Designing a nanobody against a fungal ZGRF1-like domain

The target is a 5'-3' DNA helicase ZGRF1-like N-terminal domain-containing protein from Sordariomycetes, possibly just one domain of it. Every structure and binding outcome here comes from a predictive model, not from measurement.

Target sequence: MSGSAPSTATVLEFRCLFTHDLRRKQKRWQDGRLKYHYFNARVMVYDERGNSVGDMHWHGDYDFGEGEEVQLERGGVIVQVEELVERRETDLSELVDKRLQEKQQRQIQQLARELCAIKATATE

Starting nanobody: QVQLVESGGGLVQPGRSLRLSCAASGYPLSLLYMAWYRQAPGKQRELVASIDSDGITDYADSVKGRFTISRDNGKNTVYLQMNSLKPEDTAVYYCNVGRLEYWGQGTQVTVSS

Predicted complex (target, then binder):
């Protein structure tokens, strides 16, 4: 019998630099923050104002960390990962509850859209 | 807390197939990064295949084209289909969530004539 996974998951936050200059020889770098969640392997990048810049999933065979340079799957940027600024353990139940609530909201919205569509076809 | 139960290992001849299962309880697999690792005697544990929360998969070069990771969200189970097995695939296979340093007993796969 295998054991159980832990009840928390690691979250890392790094300073980073990012650039939209994918093709330019001399790139213009901006300061940002990067969050990496262990439980779903997601890398999320934000600018200094907290706006989302882009994201990706980390598929490497080692832990994501300082010194990585990656091109995000979404957002059109190259990111240079700098120093770690925070390491914390996040309660998995909180992440799951938030995700389940999001799924319930989407299901409610989809049902409302379907009901609207049924009503619209009935008045044709 | 998520709990994982690995199964499906065995002794098979080269060229045959096995399907490993990792049944999860506690949390939906669609929220997790899941991976299969393996460790042969005298070697370091290596990543074999992974599937992320969006369903995107990745494989070690040594198994590409032969192994397929998949999941069934209805059964909350991750699978590793292993085709065209070779003696060098002999190892204990482990299911893992989130690259966390938690390792169960695993399931033994032995490929030998």
């Amino acid at each position: 019998m295998s054991g159980s996974a832990p009840s928390t998951a690691t979250v890392l936050e790094f300073r980073c630099l990012f650039t939209h200059d994918l093709r330019r020889k001399q790139k213009r770098w901006q300061d940002g923050r990067l969050k990496y969640h262990y439980f779903n392997a997601r890398v999320m990048v934000y600018d200094e104002r907290g706006n989302s810049v882009g994201d990706m999933h980390w598929h490497g065979d080692y832990d994501f960390g300082e010194g990585e340079e990656v091109q995000l799957e979404r957002g059109g940027v190259i990111v240079q990962v700098e120093e770690l600024v925070e390491r914390r353990e996040t309660d998995l139940s909180e992440l799951v509850d938030k995700r389940l609530q999001e799924k319930q909201q989407r299901q409610i919205q989809q049902l409302a859209r379907e009901l609207c569509a049924i009503k619209a076809t009935a008045t044709e | 807390q998520v709990q994982l139960v690995e199964s499906g290992g065995g002794l098979v001849q080269p060229g045959r197939s096995l399907r490993l299962s990792c049944a999860a309880s506690g949390y939906p697999l669609s929220l997790l990064y899941m991976a299969w690792y393996r460790q042969a005697p005298g070697k370091q544990r290596e990543l074999v295949a992974s599937i992320d929360s969006d369903g995107i998969t990745d494989y070690a070069d040594s198994v590409k084209g032969r192994f397929t990771i998949s999941r069934d969200n209805g059964k909350n189970t991750v699978y590793l289909q292993m085709n065209s097995l070779k003696p060098e695939d002999t190892a204990v296979y482990y299911c893992n969530v989130g690259r966390l340093e938690y390792w169960g007993q695993g399931t033994q796969v032995t490929v030998s004539s």

Residues are numbered sequentially along each chain, without an antibody numbering scheme. In the starting design, the binder's CDR1 rests Tyr27 and Leu31 on a target helix around Val96, while its Tyr33 forms a backbone-to-backbone hydrogen bond with target Phe39. CDR2 covers target His57 and His59. In CDR3, Arg99 hydrogen-bonds to the backbone of target Gly60, and Leu100 and Tyr102 lie against the target's N-terminal segment.

Each trial is compared with the baseline, the best design up to that point. Changes always refer to the binder.

1. R99S is expected to be a much weaker binder. The long CDR3 arginine reaches the backbone of target Gly60, whereas the serine variant cannot be placed on the target with confidence. Serine is probably too short to supply that hydrogen bond.

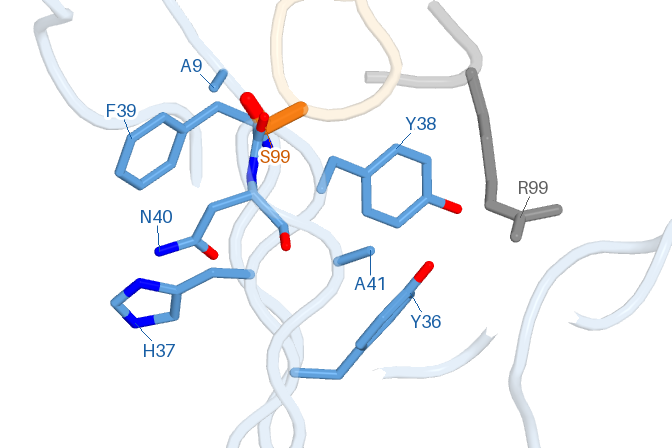
R99S laid onto the earlier design's pose near target Tyr36, Tyr38 and Phe39, with the old side chain gray, the new one orange and target residues blue. The close-ups each come from a single predicted structure, whose polar contacts are dashed; the description keeps to bonds found in a majority of the models.

2. Y102D also gives a far weaker predicted binder, with no reliable binding arrangement. The CDR3 tyrosine lies against target Ser4, Ala5 and Pro6. A small, charged aspartate is likely a poor substitute for a broad ring there.

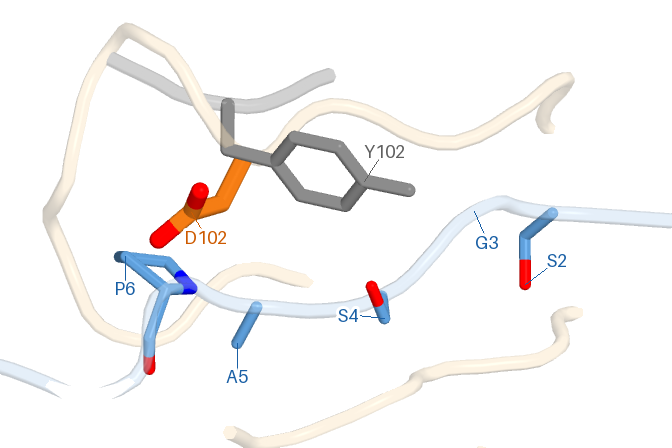
Y102D laid onto the earlier design's pose, beside target Ser4, Ala5 and Pro6.

3. S53D+D54N is expected to be a stronger binder and becomes the baseline. In CDR2, Ser53 had a hydrogen bond to target His57. Asp53 keeps it, adds one to target Asn40, forms a salt bridge with target Arg99 and contacts target Lys103. Binder Asn54 gives up the aspartate's packing on His57 and hydrogen-bonds to the same arginine and lysine. The loop now engages the helix's positive charges, though this trial cannot divide the credit.

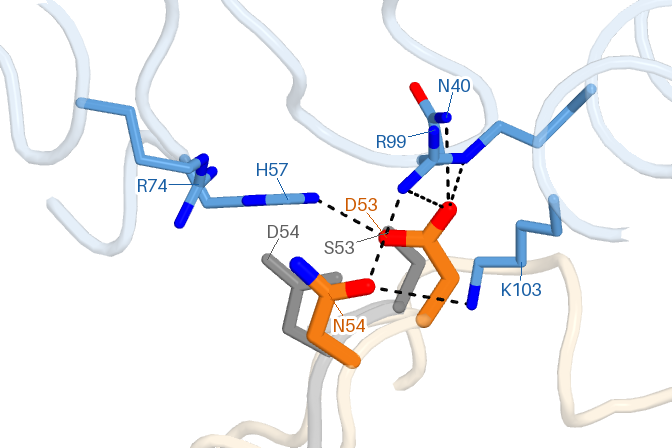
S53D+D54N with target Asn40, His57, Arg99 and Lys103.

4. With L29V, the model again expects a stronger binder, and the change is carried forward. Neither leucine nor valine at this CDR1 position touches the target steadily, so contacts do not explain the gain.

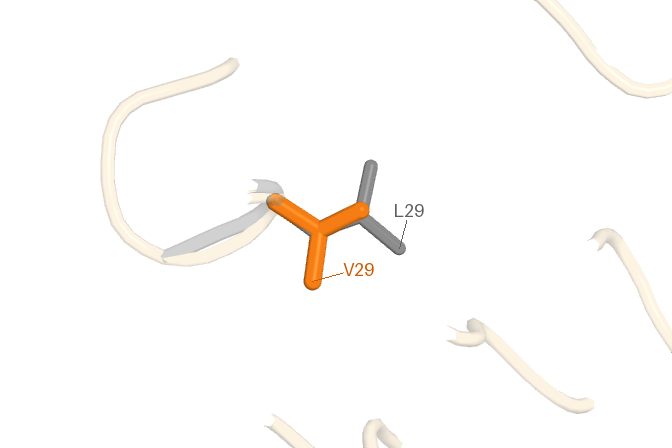
L29V, with no target residue close enough to be drawn.

5. G98Y+L100I is expected to bind far more weakly, and its placement is uncertain. In the baseline's CDR3, Gly98 only grazes target Tyr38 and Phe39, while Leu100 rests on target Pro6, Ala9 and Tyr38. A ring may not fit where glycine sits, or isoleucine's branching may upset the packing.

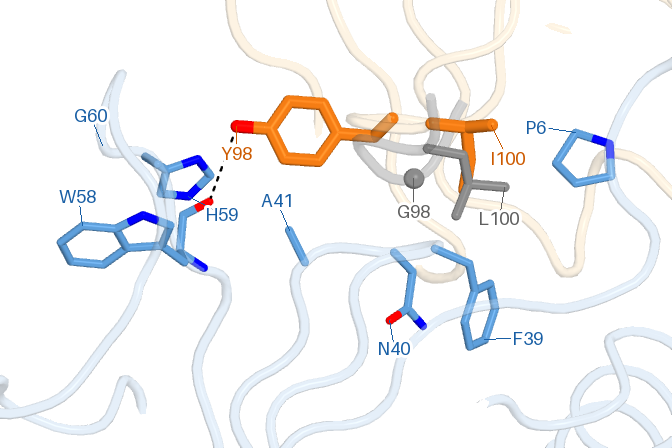
G98Y+L100I with target Pro6, Phe39, Trp58 and His59.

6. G98R on its own yields a much weaker predicted binder, again without a dependable pose. Glycine's light contact evidently does not make the position free. The loop may need the space or the backbone flexibility that glycine allows.

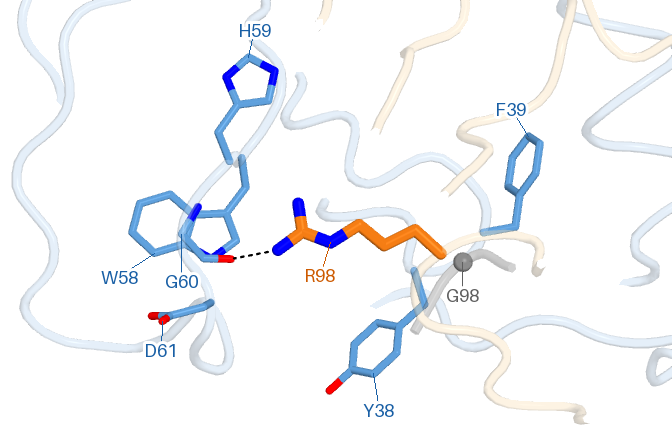
G98R with target Tyr38, Phe39, Trp58 and Asp61.

7. For D53N, a much weaker binder is expected. Asparagine retains only the hydrogen bond to target His57, losing the salt bridge and the contacts with target Asn40 and Lys103. Binder Asn54 also lets go of target Arg99, Leu31 of target Val96, and Tyr33 of target His59. Since the two side chains are nearly the same size, the negative charge is probably what holds this region against the helix.

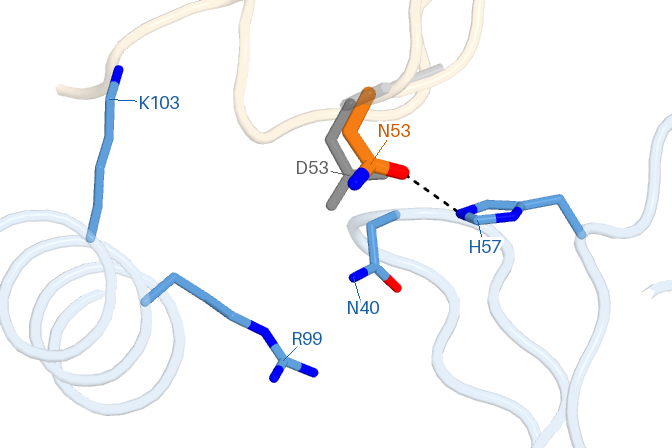
D53N with target Asn40, His57, Arg99 and Lys103.

8. N54D is expected to bind about as well as the baseline, which stays in place. Hydrogen bonds to target Arg99 and Lys103 become salt bridges, and both Asp54 and binder Asp52 gain contact with target His57. Extra charge brings no clear benefit here, which suggests that S53D supplied the gain in trial 3.

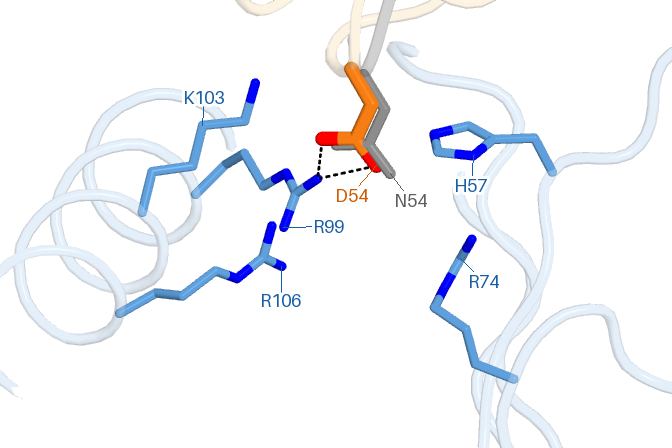
N54D with target His57, Arg99, Lys103 and Arg106.

9. D53Y+R99L makes a far weaker predicted binder that finds no convincing position. It removes both the CDR2 salt bridge and the binder arginine, which in this baseline packs on target Tyr38 and hydrogen-bonds to Tyr36 and the Gly60 backbone. Leucine's side chain cannot make such bonds, and either loss could be enough.

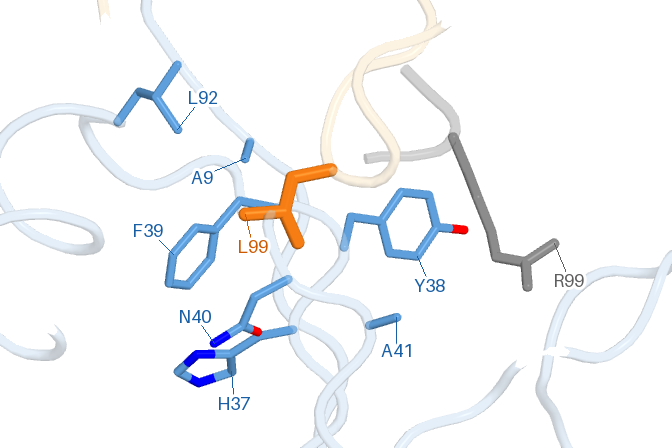
R99L laid onto the earlier design's pose, near target Tyr38, Phe39 and Ala41.

10. D53N+R99V is likewise expected to be a much weaker binder, with its pose unresolved. D53N is already costly alone, so this says little about valine, beyond its failure to compensate.

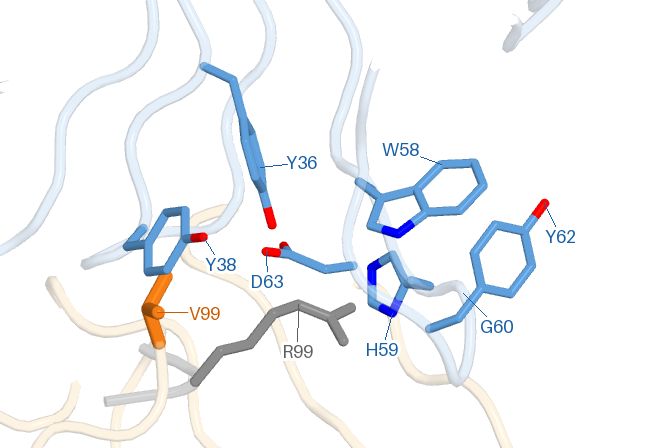
R99V laid onto the earlier design's pose, near target Tyr36, Gly60 and Tyr62.

11. The prediction for D53H+Y102N is far weaker binding and no trustworthy placement. Histidine lacks the negative charge that pairs with target Arg99, and asparagine lacks the ring that covers target Ser4 to Pro6. Both may contribute.

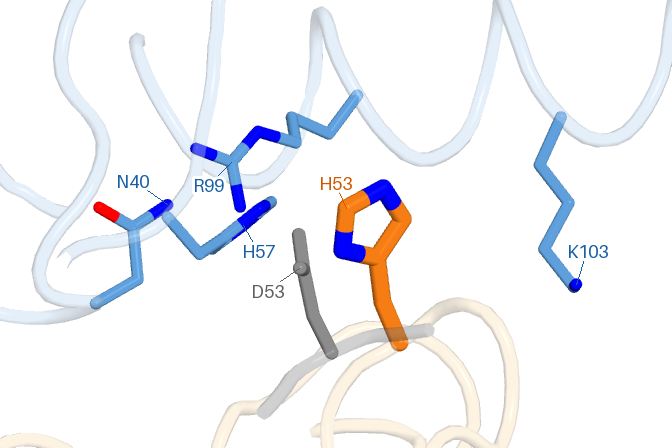
D53H with target Asn40, His57, Arg99 and Lys103.

12. N54D+R99I is expected to be a much weaker binder. Asp54 makes the same salt bridges as in trial 8. Ile99 packs on target Ala41 but loses the arginine's contacts with Tyr36, Tyr38 and Gly60, and the binder's N-terminal residues shift along the target. Because N54D alone is about neutral, R99I is the likely cause: nonpolar packing seems not to replace those hydrogen bonds.

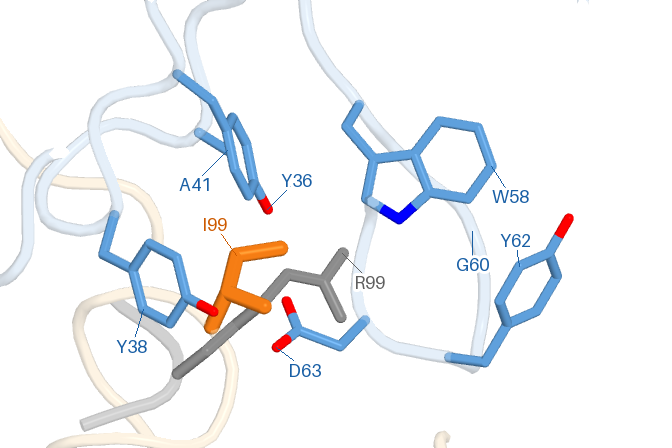
R99I with target Tyr36, Tyr38, Ala41 and Gly60.

13. From P28L+G98I the model expects a far weaker binder, and it cannot settle on a pose. Pro28 in CDR1 only brushes target Val96, though it may shape the loop. The result fits the earlier difficulty in replacing Gly98, without clearing P28L.

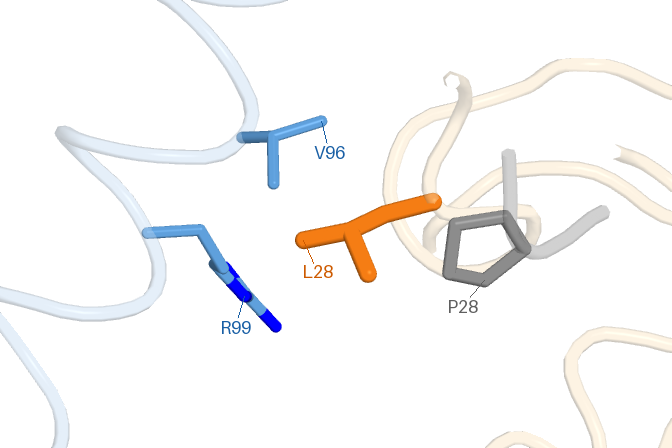
P28L with target Val96 and Arg99.

14. Y27W+L31R is expected to bind much more weakly. Binder Tyr27 packs on target Leu92, Ser93 and Val96 and hydrogen-bonds to the Ser93 backbone; tryptophan keeps only Leu92 and contacts target Pro6 and Ser7. Binder Leu31 rests on target Val96 and Leu100, whereas arginine merely skims Phe39 and Asn40. Binder Leu32 gains contact with Phe39, but CDR1 largely releases the helix, whose nonpolar face probably suits the original pair better.

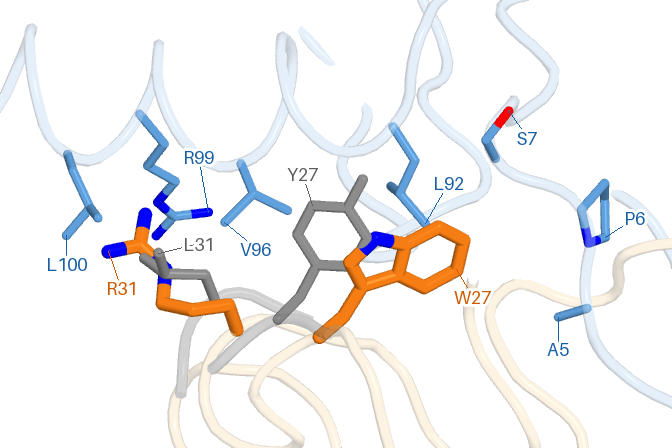
Y27W+L31R with target Pro6, Leu92, Val96 and Leu100.

15. S50T+D53Q gives a much weaker predicted binder with no secure placement. In CDR2, Ser50 hydrogen-bonds to target His59, which threonine could in principle also do. Glutamine removes the charge at position 53, a plausible cause given trial 7, though the changes are not separated.

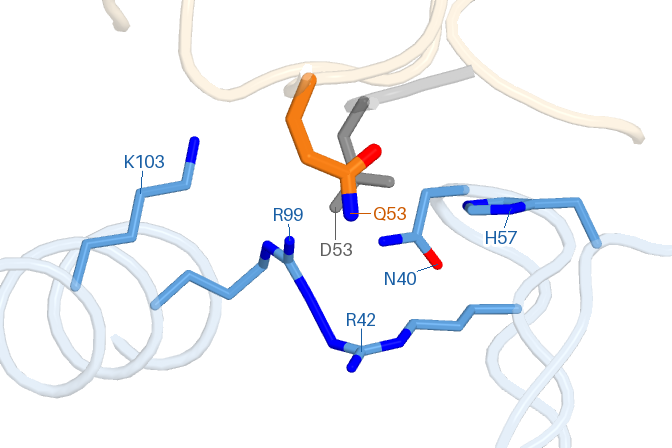
D53Q with target Asn40, His57, Arg99 and Lys103.

16. A far weaker binder is expected from Y33V+S50W, whose pose is also in doubt. The binder's Tyr33 ring packs on target Asn40, Ala41 and His59. Valine would cover less of that surface, while tryptophan may crowd His59, where the small serine makes its hydrogen bond.

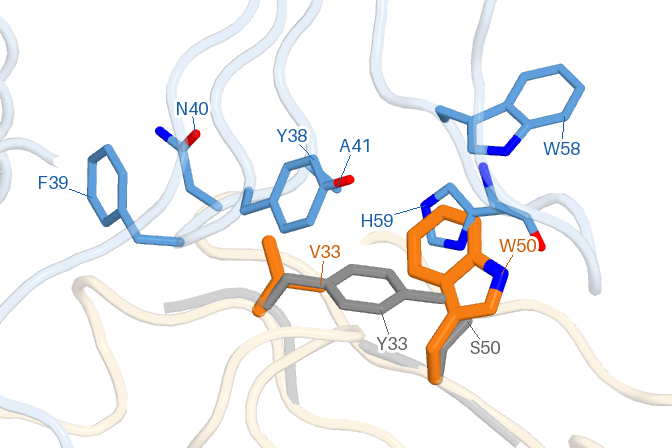
Y33V+S50W laid onto the earlier design's pose, near target Phe39, Asn40, Ala41 and His59.

17. Y33F+E101Q is expected to be a stronger binder and becomes the baseline. Phe33 preserves the tyrosine's packing and its backbone bond to target Phe39, so the hydroxyl appears dispensable. In CDR3, Glu101 hardly reached target Gly3, but neutral Gln101 hydrogen-bonds to the side chain and backbone of target Thr10 and packs on Tyr38. Binder Tyr27 gains a hydrogen bond to target Ser93, while Gln1 and Val2 lose some contacts. The glutamine's new bonds are an attractive explanation, but neither change is tested alone.

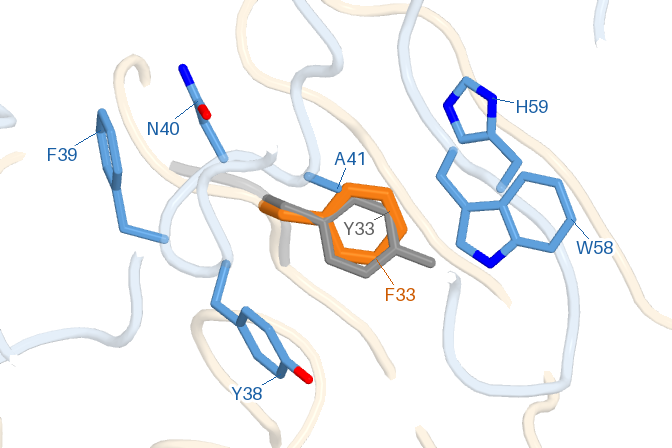
Y33F with target Phe39, Asn40, Ala41 and His59.

The best design overall carries L29V+Y33F+S53D+D54N+E101Q. It is expected to be a much stronger binder than the start, and its interface is modelled with confidence.

Final nanobody: QVQLVESGGGLVQPGRSLRLSCAASGYPVSLLFMAWYRQAPGKQRELVASIDDNGITDYADSVKGRFTISRDNGKNTVYLQMNSLKPEDTAVYYCNVGRLQYWGQGTQVTVSS

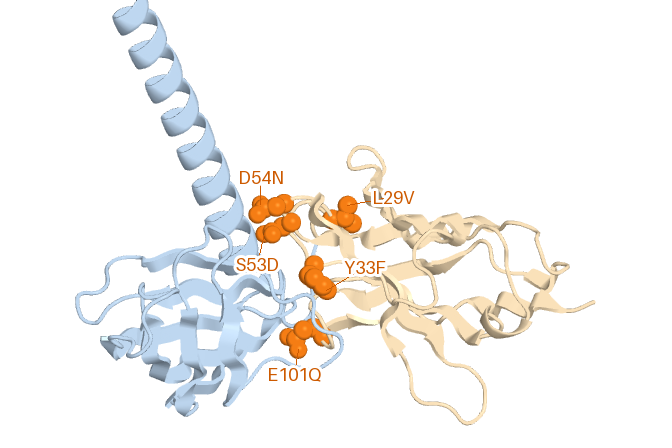
The whole final complex, with the target pale blue, the binder pale orange and side chains that differ from the start as orange spheres.

For this target, the predictions favor aspartate at binder position 53, facing target Arg99 and Lys103, with either asparagine or aspartate at 54. They favor arginine at binder position 99, which in the final model hydrogen-bonds to the backbone of target Trp58, Gly60 and Tyr62, and glycine just before it. Binder Tyr27 and Leu31 suit the helix around target Val96, an aromatic ring at 33 suits the surface beside target Phe39, and Tyr102 suits the target's N-terminal segment. Valine at binder position 29 helps for reasons unseen, and glutamine at 101 is favored, at least alongside Phe33.

The predictions argue against removing the charge at binder position 53, putting short or nonpolar residues at 99, adding bulk at 98, or trading the ring at 102 for a small polar group. On the less direct evidence of paired changes, large replacements at 27, 31 and 50 are also best avoided.